# Substitutions in a minibinder against a DUF4242 domain-containing protein

The target was a DUF4242 domain-containing protein from Chitinophagaceae.

Target sequence: MKYRVEKLSETMCSIKLVPENPSETALLAKPEQEEAFLAHYRQALSKLVHKDATLVGVVNKEHYPGHVLVAYALPEGR

Starting binder sequence: MSRRERRLMRRFRRAMRRVVERLRRRGVDVEYRFFSSPFSYRFELSIRGVRYRVSAESLSNLLKVLRGLIEVLRREKGLDIEFRFSQ

Modelled complex:
Amino acid sequence: MKYRVEKLSETMCSIKLVPENPSETALLAKPEQEEAFLAHYRQALSKLVHKDATLVGVVNKEHYPGHVLVAYALPEGR
Amino acid sequence: MSRRERRLMRRFRRAMRRVVERLRRRGVDVEYRFFSSPFSYRFELSIRGVRYRVSAESLSNLLKVLRGLIEVLRREKGLDIEFRFSQ
Repeated sequence: MKYRVEKLSETMCSIKLVPENPSETALLAKPEQEEAFLAHYRQALSKLVHKDATLVGVVNKEHYPGHVLVAYALPEGR
Repeated sequence: MSRRERRLMRRFRRAMRRVVERLRRRGVDVEYRFFSSPFSYRFELSIRGVRYRVSAESLSNLLKVLRGLIEVLRREKGLDIEFRFSQ
């Protein structure tokens, strides 16, 4: 699964899931697989936003699960 | 539902009523629904036919998501929305 992330604010980003094989394409057609998508959103945050970023919540629009808004938090630190 | 969760729910409903009232005064078609399950909190906000379905693991996190969403909508859609969560 390839991820595209766009930062919208200090607490919000968009995440697009780009399938790389037929199995991933089939997964995106199964919106009930919530835990699988949450795992992908967490991985996208960790890899592309901040390694210690945590998922706060998900906002679905017309393109769930393949394109969502995600609220995240960074650990407090200097 | 715990006492803390009931307080947060009242604050959430109050904040949502303010958002909905402000949008409706500007002629914006808006609706909302709240759902809960054993493992998550879900909230749906519909603005001019666009549905935003928010999910979070706690009510506290749901309120954080809502605040963030409203800020994004203010910037991108030019909506005059003020969301006051804490007092």

All structures and binding outcomes described here were computed predictions, not measurements.

## Design 1: E57D and N61S

The starting binder was the first template, meaning the best design so far. Its loop residue E57 formed a salt bridge with target R42, and N61 in helix 2 rested against target V56. Here E57D and N61S kept predicted binding steady, and the template stayed unchanged. The shorter side chains lost the bridge and most of the packing, suggesting that neither was essential.

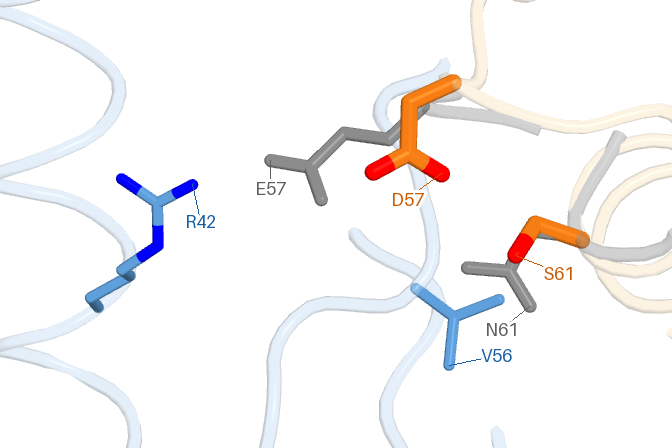
E57D and N61S near target R42 and V56, with old side chains gray, new ones orange and target residues blue. Here and below, any dashes link polar atoms that lie close in one sampled model; the text counts only contacts that most of the models share.

## Design 2: R53N and L69W

Binder R53 in strand 3 shared a backbone hydrogen bond with target N60, while binder L69 in helix 2 lay against target V59. With R53N and L69W in place, predicted engagement was worse than the template's. Both contacts survived, leaving the decline unexplained.

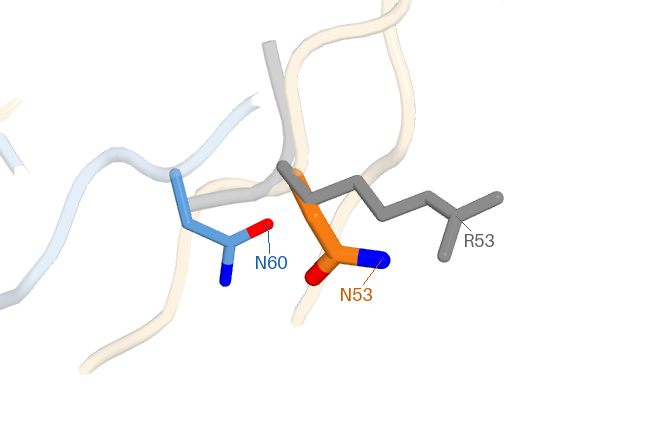
R53N beside target N60.

## Design 3: R51I and R53K

In strand 3, R51 grazed target N60 and K61, close to the backbone bond made by R53. Together, R51I and R53K had essentially no effect on predicted binding. I51 remained peripheral, while K53 kept the bond and added packing against target N60. Backbone pairing can accommodate different side chains, which may explain the tolerance.

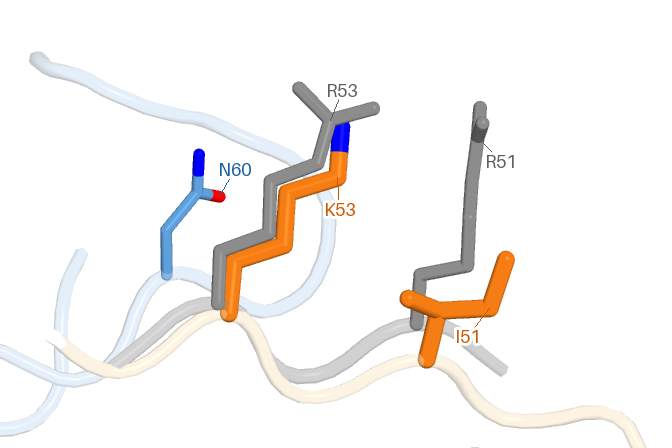
R51I and R53K near target N60.

## Design 4: G68N and L69F

In helix 2, G68 lightly touched target T11 and M12, and binder L69 contacted target V59. The G68N/L69F form was predicted to perform worse than the template. Yet N68 hydrogen-bonded to target T11, and F69 reached target M12, V59 and L69. Despite these added contacts, the larger side chains may have fitted poorly.

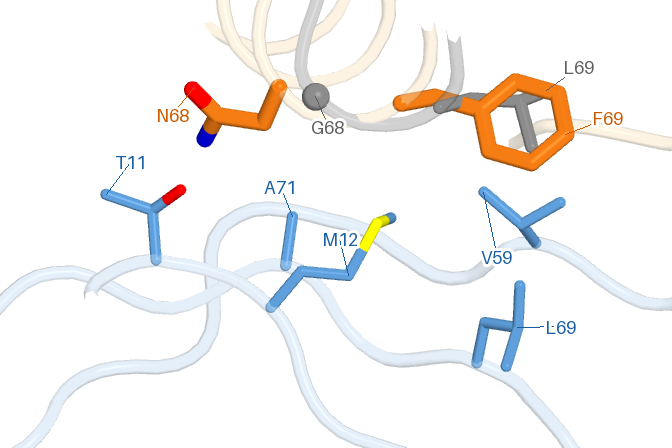
G68N and L69F among target T11, M12, V59, L69 and A71.

## Design 5: E57N and L69E

E57N removed the charge paired with target R42, and L69E replaced the leucine resting on target V59. In the prediction, the pair appeared to compromise binding severely. No reliable binding arrangement emerged. Burying glutamate against a nonpolar surface is costly and was a plausible cause, although L69E was not tested alone.

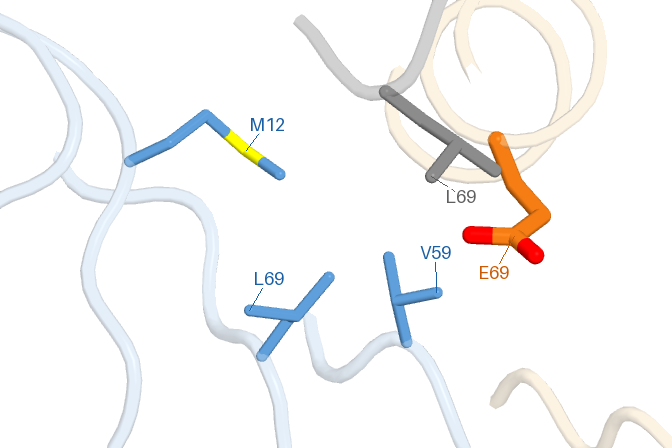
L69E with target M12, V59 and L69.

## Design 6: V65W and R75W

Within helix 2, V65 nestled against target V56, G57 and A71, whereas R75 only brushed target L8 and S9. Here V65W and R75W sharply lowered predicted binding. The binder could not be placed with confidence. One possibility was that tryptophan overfilled the space occupied by valine.

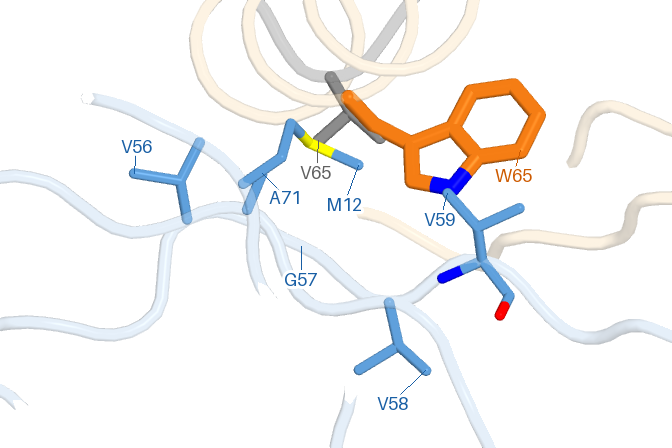
V65W laid onto the template's pose, with target M12, V56, G57, V58, V59 and A71.

## Design 7: V50E and G68S

V50 in strand 3 had no stable target contact, and G68 scarcely reached target T11 and M12. With V50E and G68S in place, predicted engagement was better than the template's, and this design became the new template. E50 formed a salt bridge with target K61, while S68 hydrogen-bonded to target T11 and packed against target M12. The complementary charge, the compact hydroxyl side chain or both could have helped.

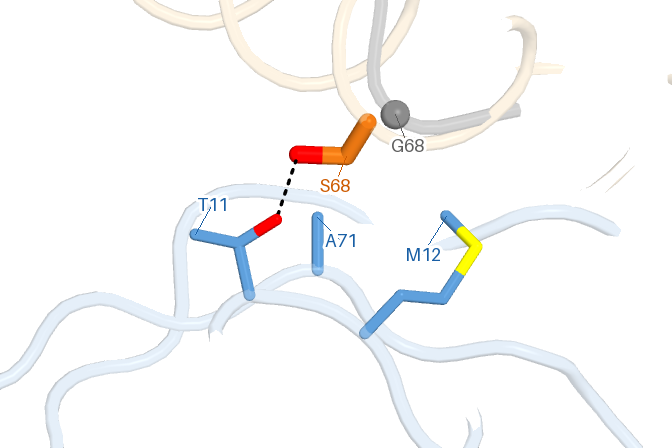
G68S beside target T11, M12 and A71.

## Design 8: R51T and R53K

Binder R51 still skimmed target N60 and K61, and R53 paired with the backbone of N60. R51T and R53K made no appreciable difference to predicted binding and were not adopted. The new residues reproduced the old contacts, consistent with neither arginine side chain being needed.

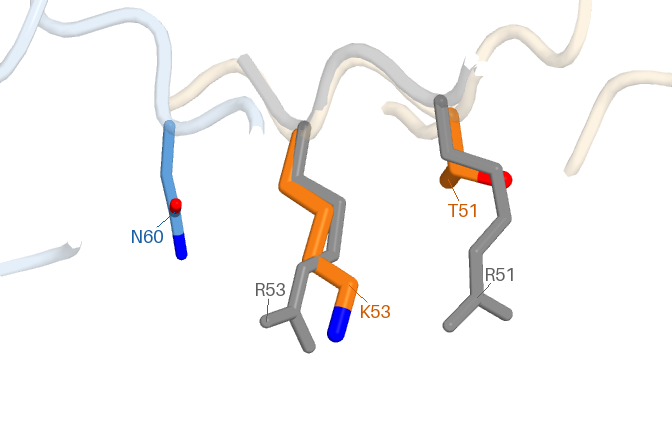
R51T and R53K near target N60.

## Design 9: R51T and V54A

R51T, at the fringe of target N60 and K61, was next combined with V54A, which shortened a strand 3 residue lying against target V59. This form was predicted to perform far better than the template and replaced it, carrying E50 and S68 along. T51 stayed peripheral, and A54 only grazed target V58 and V59, so no added contact explained the gain. A smaller side chain might have let the strand settle more comfortably, but neither substitution was tested alone.

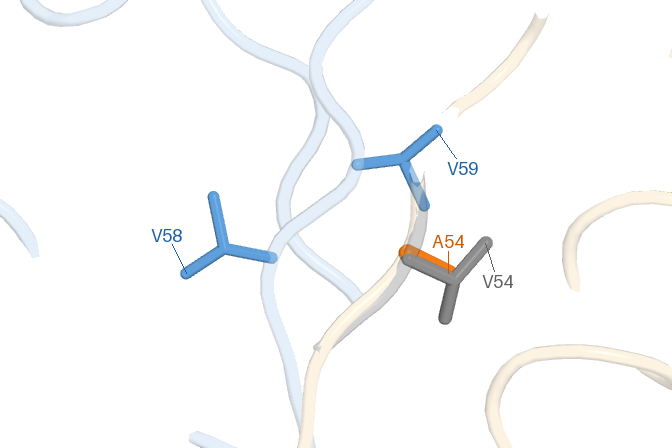
V54A beside target V58 and V59.

## Design 10: S55F and S58T

S55 in strand 3 shared a backbone hydrogen bond with target V58, while loop residue S58 had no lasting contact. S55F and S58T appeared neutral in the prediction and were set aside. F55 preserved the bond and packed against target L38 and V58, T58 stayed free, and binder R75 gained a hydrogen bond to the backbone of target L8. These additions apparently brought little net benefit.

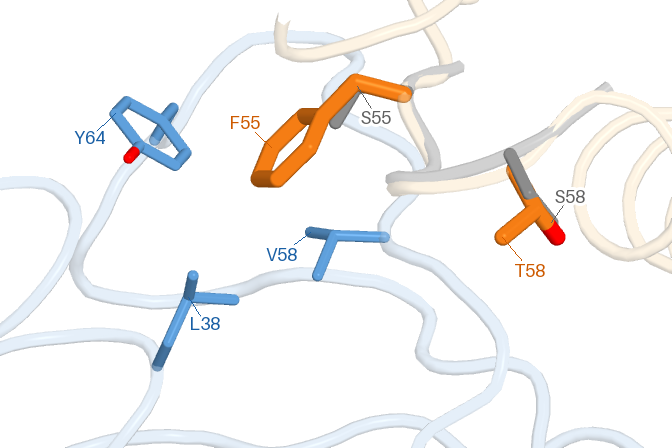
S55F and S58T with target L38, V58 and Y64.

## Design 11: F43V and E50T

F43 in strand 2 made no consistent target contact, whereas E50 was salt-bridged to target K61. Here F43V and E50T lowered predicted binding. T50 still touched K61 without pairing with its charge, and binder E57 lost its bridge to target R42. Weaker electrostatic attraction may have contributed, as may an effect of F43V on the binder's fold.

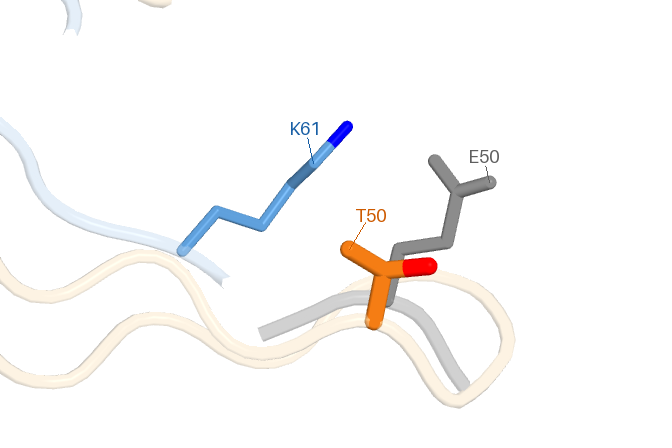
E50T beside target K61.

## Design 12: A54Y and E71Y

Binder A54 lightly contacted target V58 and V59, as E71 in helix 2 did target S9 and T11. With A54Y and E71Y in place, predicted engagement was far worse than the template's. The model found no convincing complex, perhaps because at least one site lacked room for an aromatic ring.

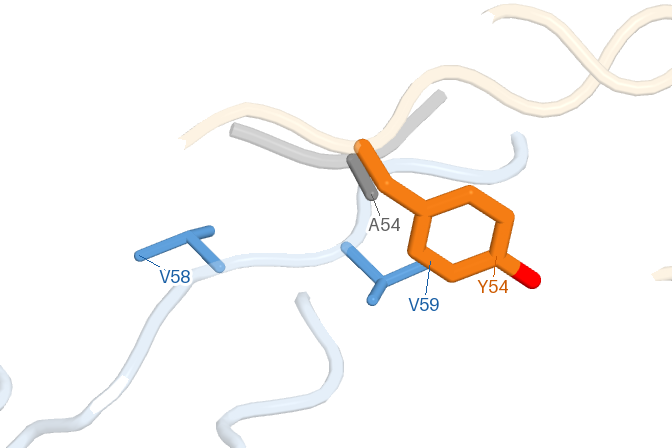
A54Y laid onto the template's pose, with target V58 and V59.

## Design 13: R53M and V72M

Binder R53 paired with target N60, and V72 in helix 2 sat against target L8 and M12. R53M and V72M left predicted binding about the same, so the template stood. M53 kept the backbone bond and packed against N60, and M72 retained both partners, although binder S68 lost its packing with target M12. Flexible, nonpolar methionine seemed acceptable at both positions.

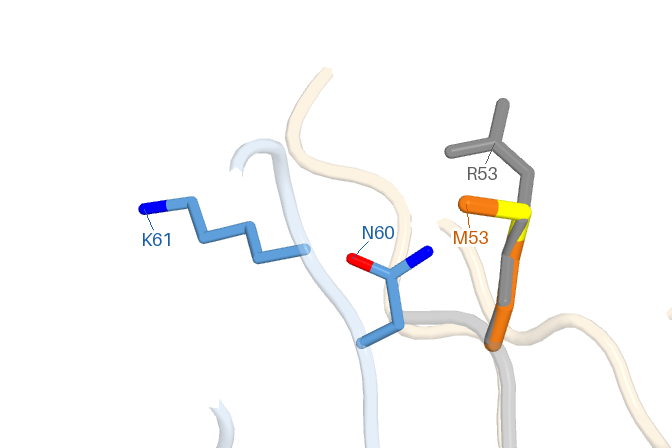
R53M beside target N60 and K61.

## Design 14: A54G and S68F

Binder A54 brushed target V58 and V59, while S68 bonded to target T11 and touched target M12. The A54G/S68F form was predicted to perform far worse than the template. G54 grazed only V58, and F68 lost the hydrogen bond while contacting target M12, V59 and L69.

The binder shifted, separating its Y52, V65 and V72 from target V59, V56 and L8, respectively. Binder E76 gained a bridge to target K61, but E50 approached the like charge of target E62. The ring may have displaced the helix, and glycine may have loosened the strand.

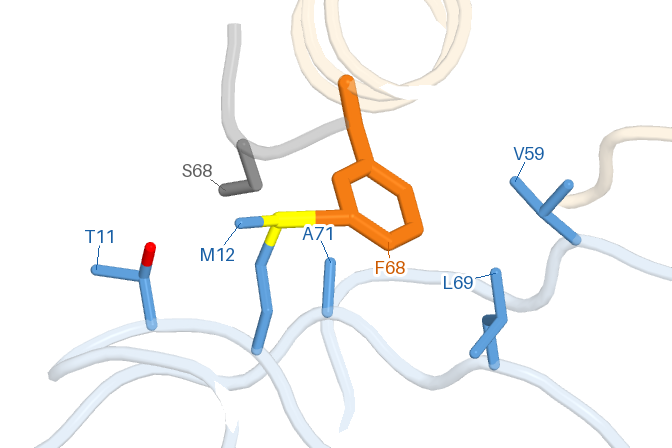
S68F among target T11, M12, V59, L69 and A71.

## Design 15: S55K and S58T

S55K altered the residue paired with the backbone of target V58, and S58T altered a loop position without steady contacts. The pair appeared neutral in the model and was not kept. K55 retained the backbone bond and formed a salt bridge with target E34, while T58 remained unengaged. Binder E57 lost its bridge to target R42, possibly offsetting the gain.

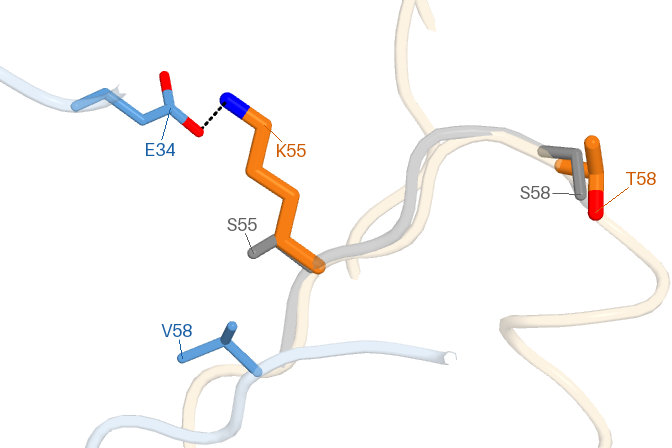
S55K and S58T with target E34 and V58.

## Design 16: E50Y and E71T

Binder E50 paired with target K61, and E71 just reached target S9 and T11. Here E50Y and E71T held predicted binding steady, leaving the template in place. Y50 packed against K61 without a salt bridge, and T71 grazed only S9. A ring lying along lysine's hydrocarbon stem may have compensated for the lost charge.

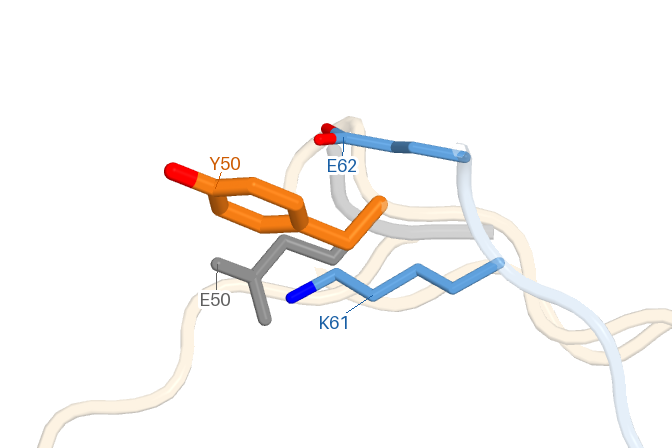
E50Y beside target K61 and E62.

## Design 17: R53W and S68W

Binder R53 and S68 made hydrogen bonds to target N60 and T11, respectively. With R53W and S68W in place, predicted engagement fell far below the template's. No dependable pose was obtained. Crowding at position 68 would fit the earlier asparagine and phenylalanine designs, although each included a second substitution.

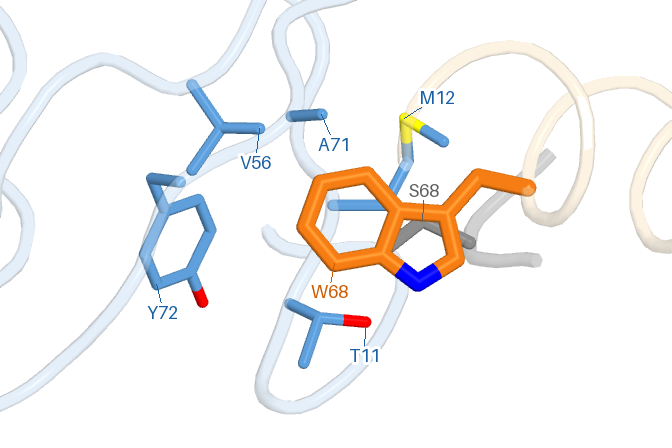
S68W with target T11, M12, V56, A71 and Y72.

## Design 18: S55K and V72Y

Binder S55 bonded to the backbone of target V58, and V72 contacted target L8 and M12. S55K and V72Y had little effect on predicted binding and were not adopted. K55 kept the backbone bond and again bridged to target E34, while Y72 retained valine's partners and added target L69. Position 72 apparently had room to spare.

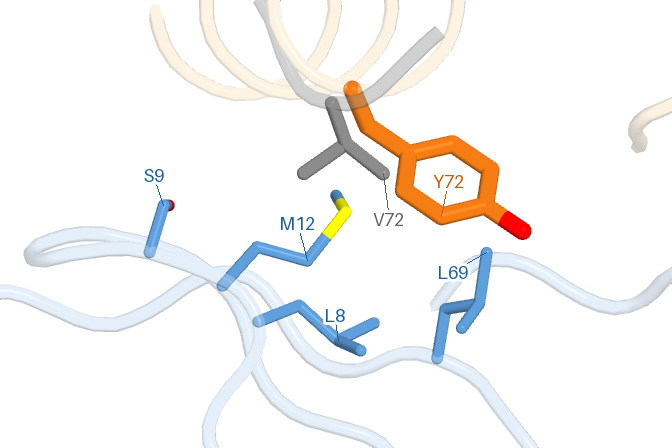
V72Y among target L8, S9, M12 and L69.

## The final design

Design 9 was the best overall. It carried V50E, R51T, V54A and G68S, had a confidently modelled interface, and was predicted to bind far better than the starting binder.

Final binder sequence: MSRRERRLMRRFRRAMRRVVERLRRRGVDVEYRFFSSPFSYRFELSIRGETYRASAESLSNLLKVLRSLIEVLRREKGLDIEFRFSQ

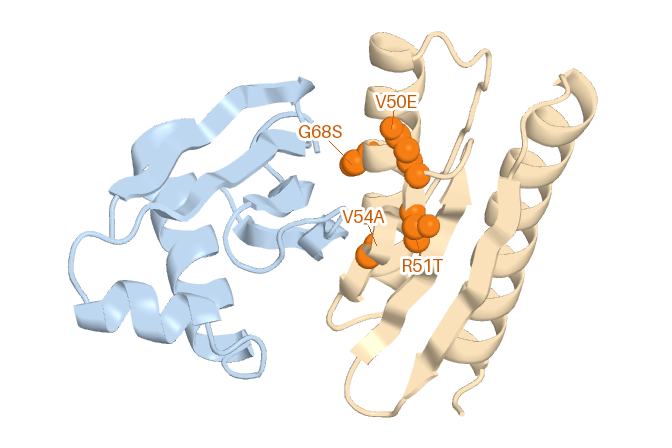
The final complex, with the target pale blue, the binder pale orange and side chains that differ from the start as orange spheres.

## What this target wants from a binder

The predictions favored a binder strand paired with the target's own, through backbone bonds from positions 53 and 55 to target N60 and V58. Both positions accepted several side chains. Nearby, the favored binder had Y52 against target V59 and K61, alanine at 54, and glutamate or tyrosine at 50 against target K61. The bridge from binder E57 to target R42 seemed dispensable.

Along helix 2, the favored design covered target V56 with N61, K64 and V65, offered a small hydrogen-bonding serine at 68 to target T11, and set leucine 69 against target M12. Position 72 met target L8 and M12 with valine, methionine or tyrosine.

The predictions disfavored designs with bulky residues at binder positions 54, 65 or 68, glycine at 54, or aromatic or acidic residues at 69, although all these warnings came from paired substitutions. Overall, they favored compact side chains at the center of the interface over simply adding contacts.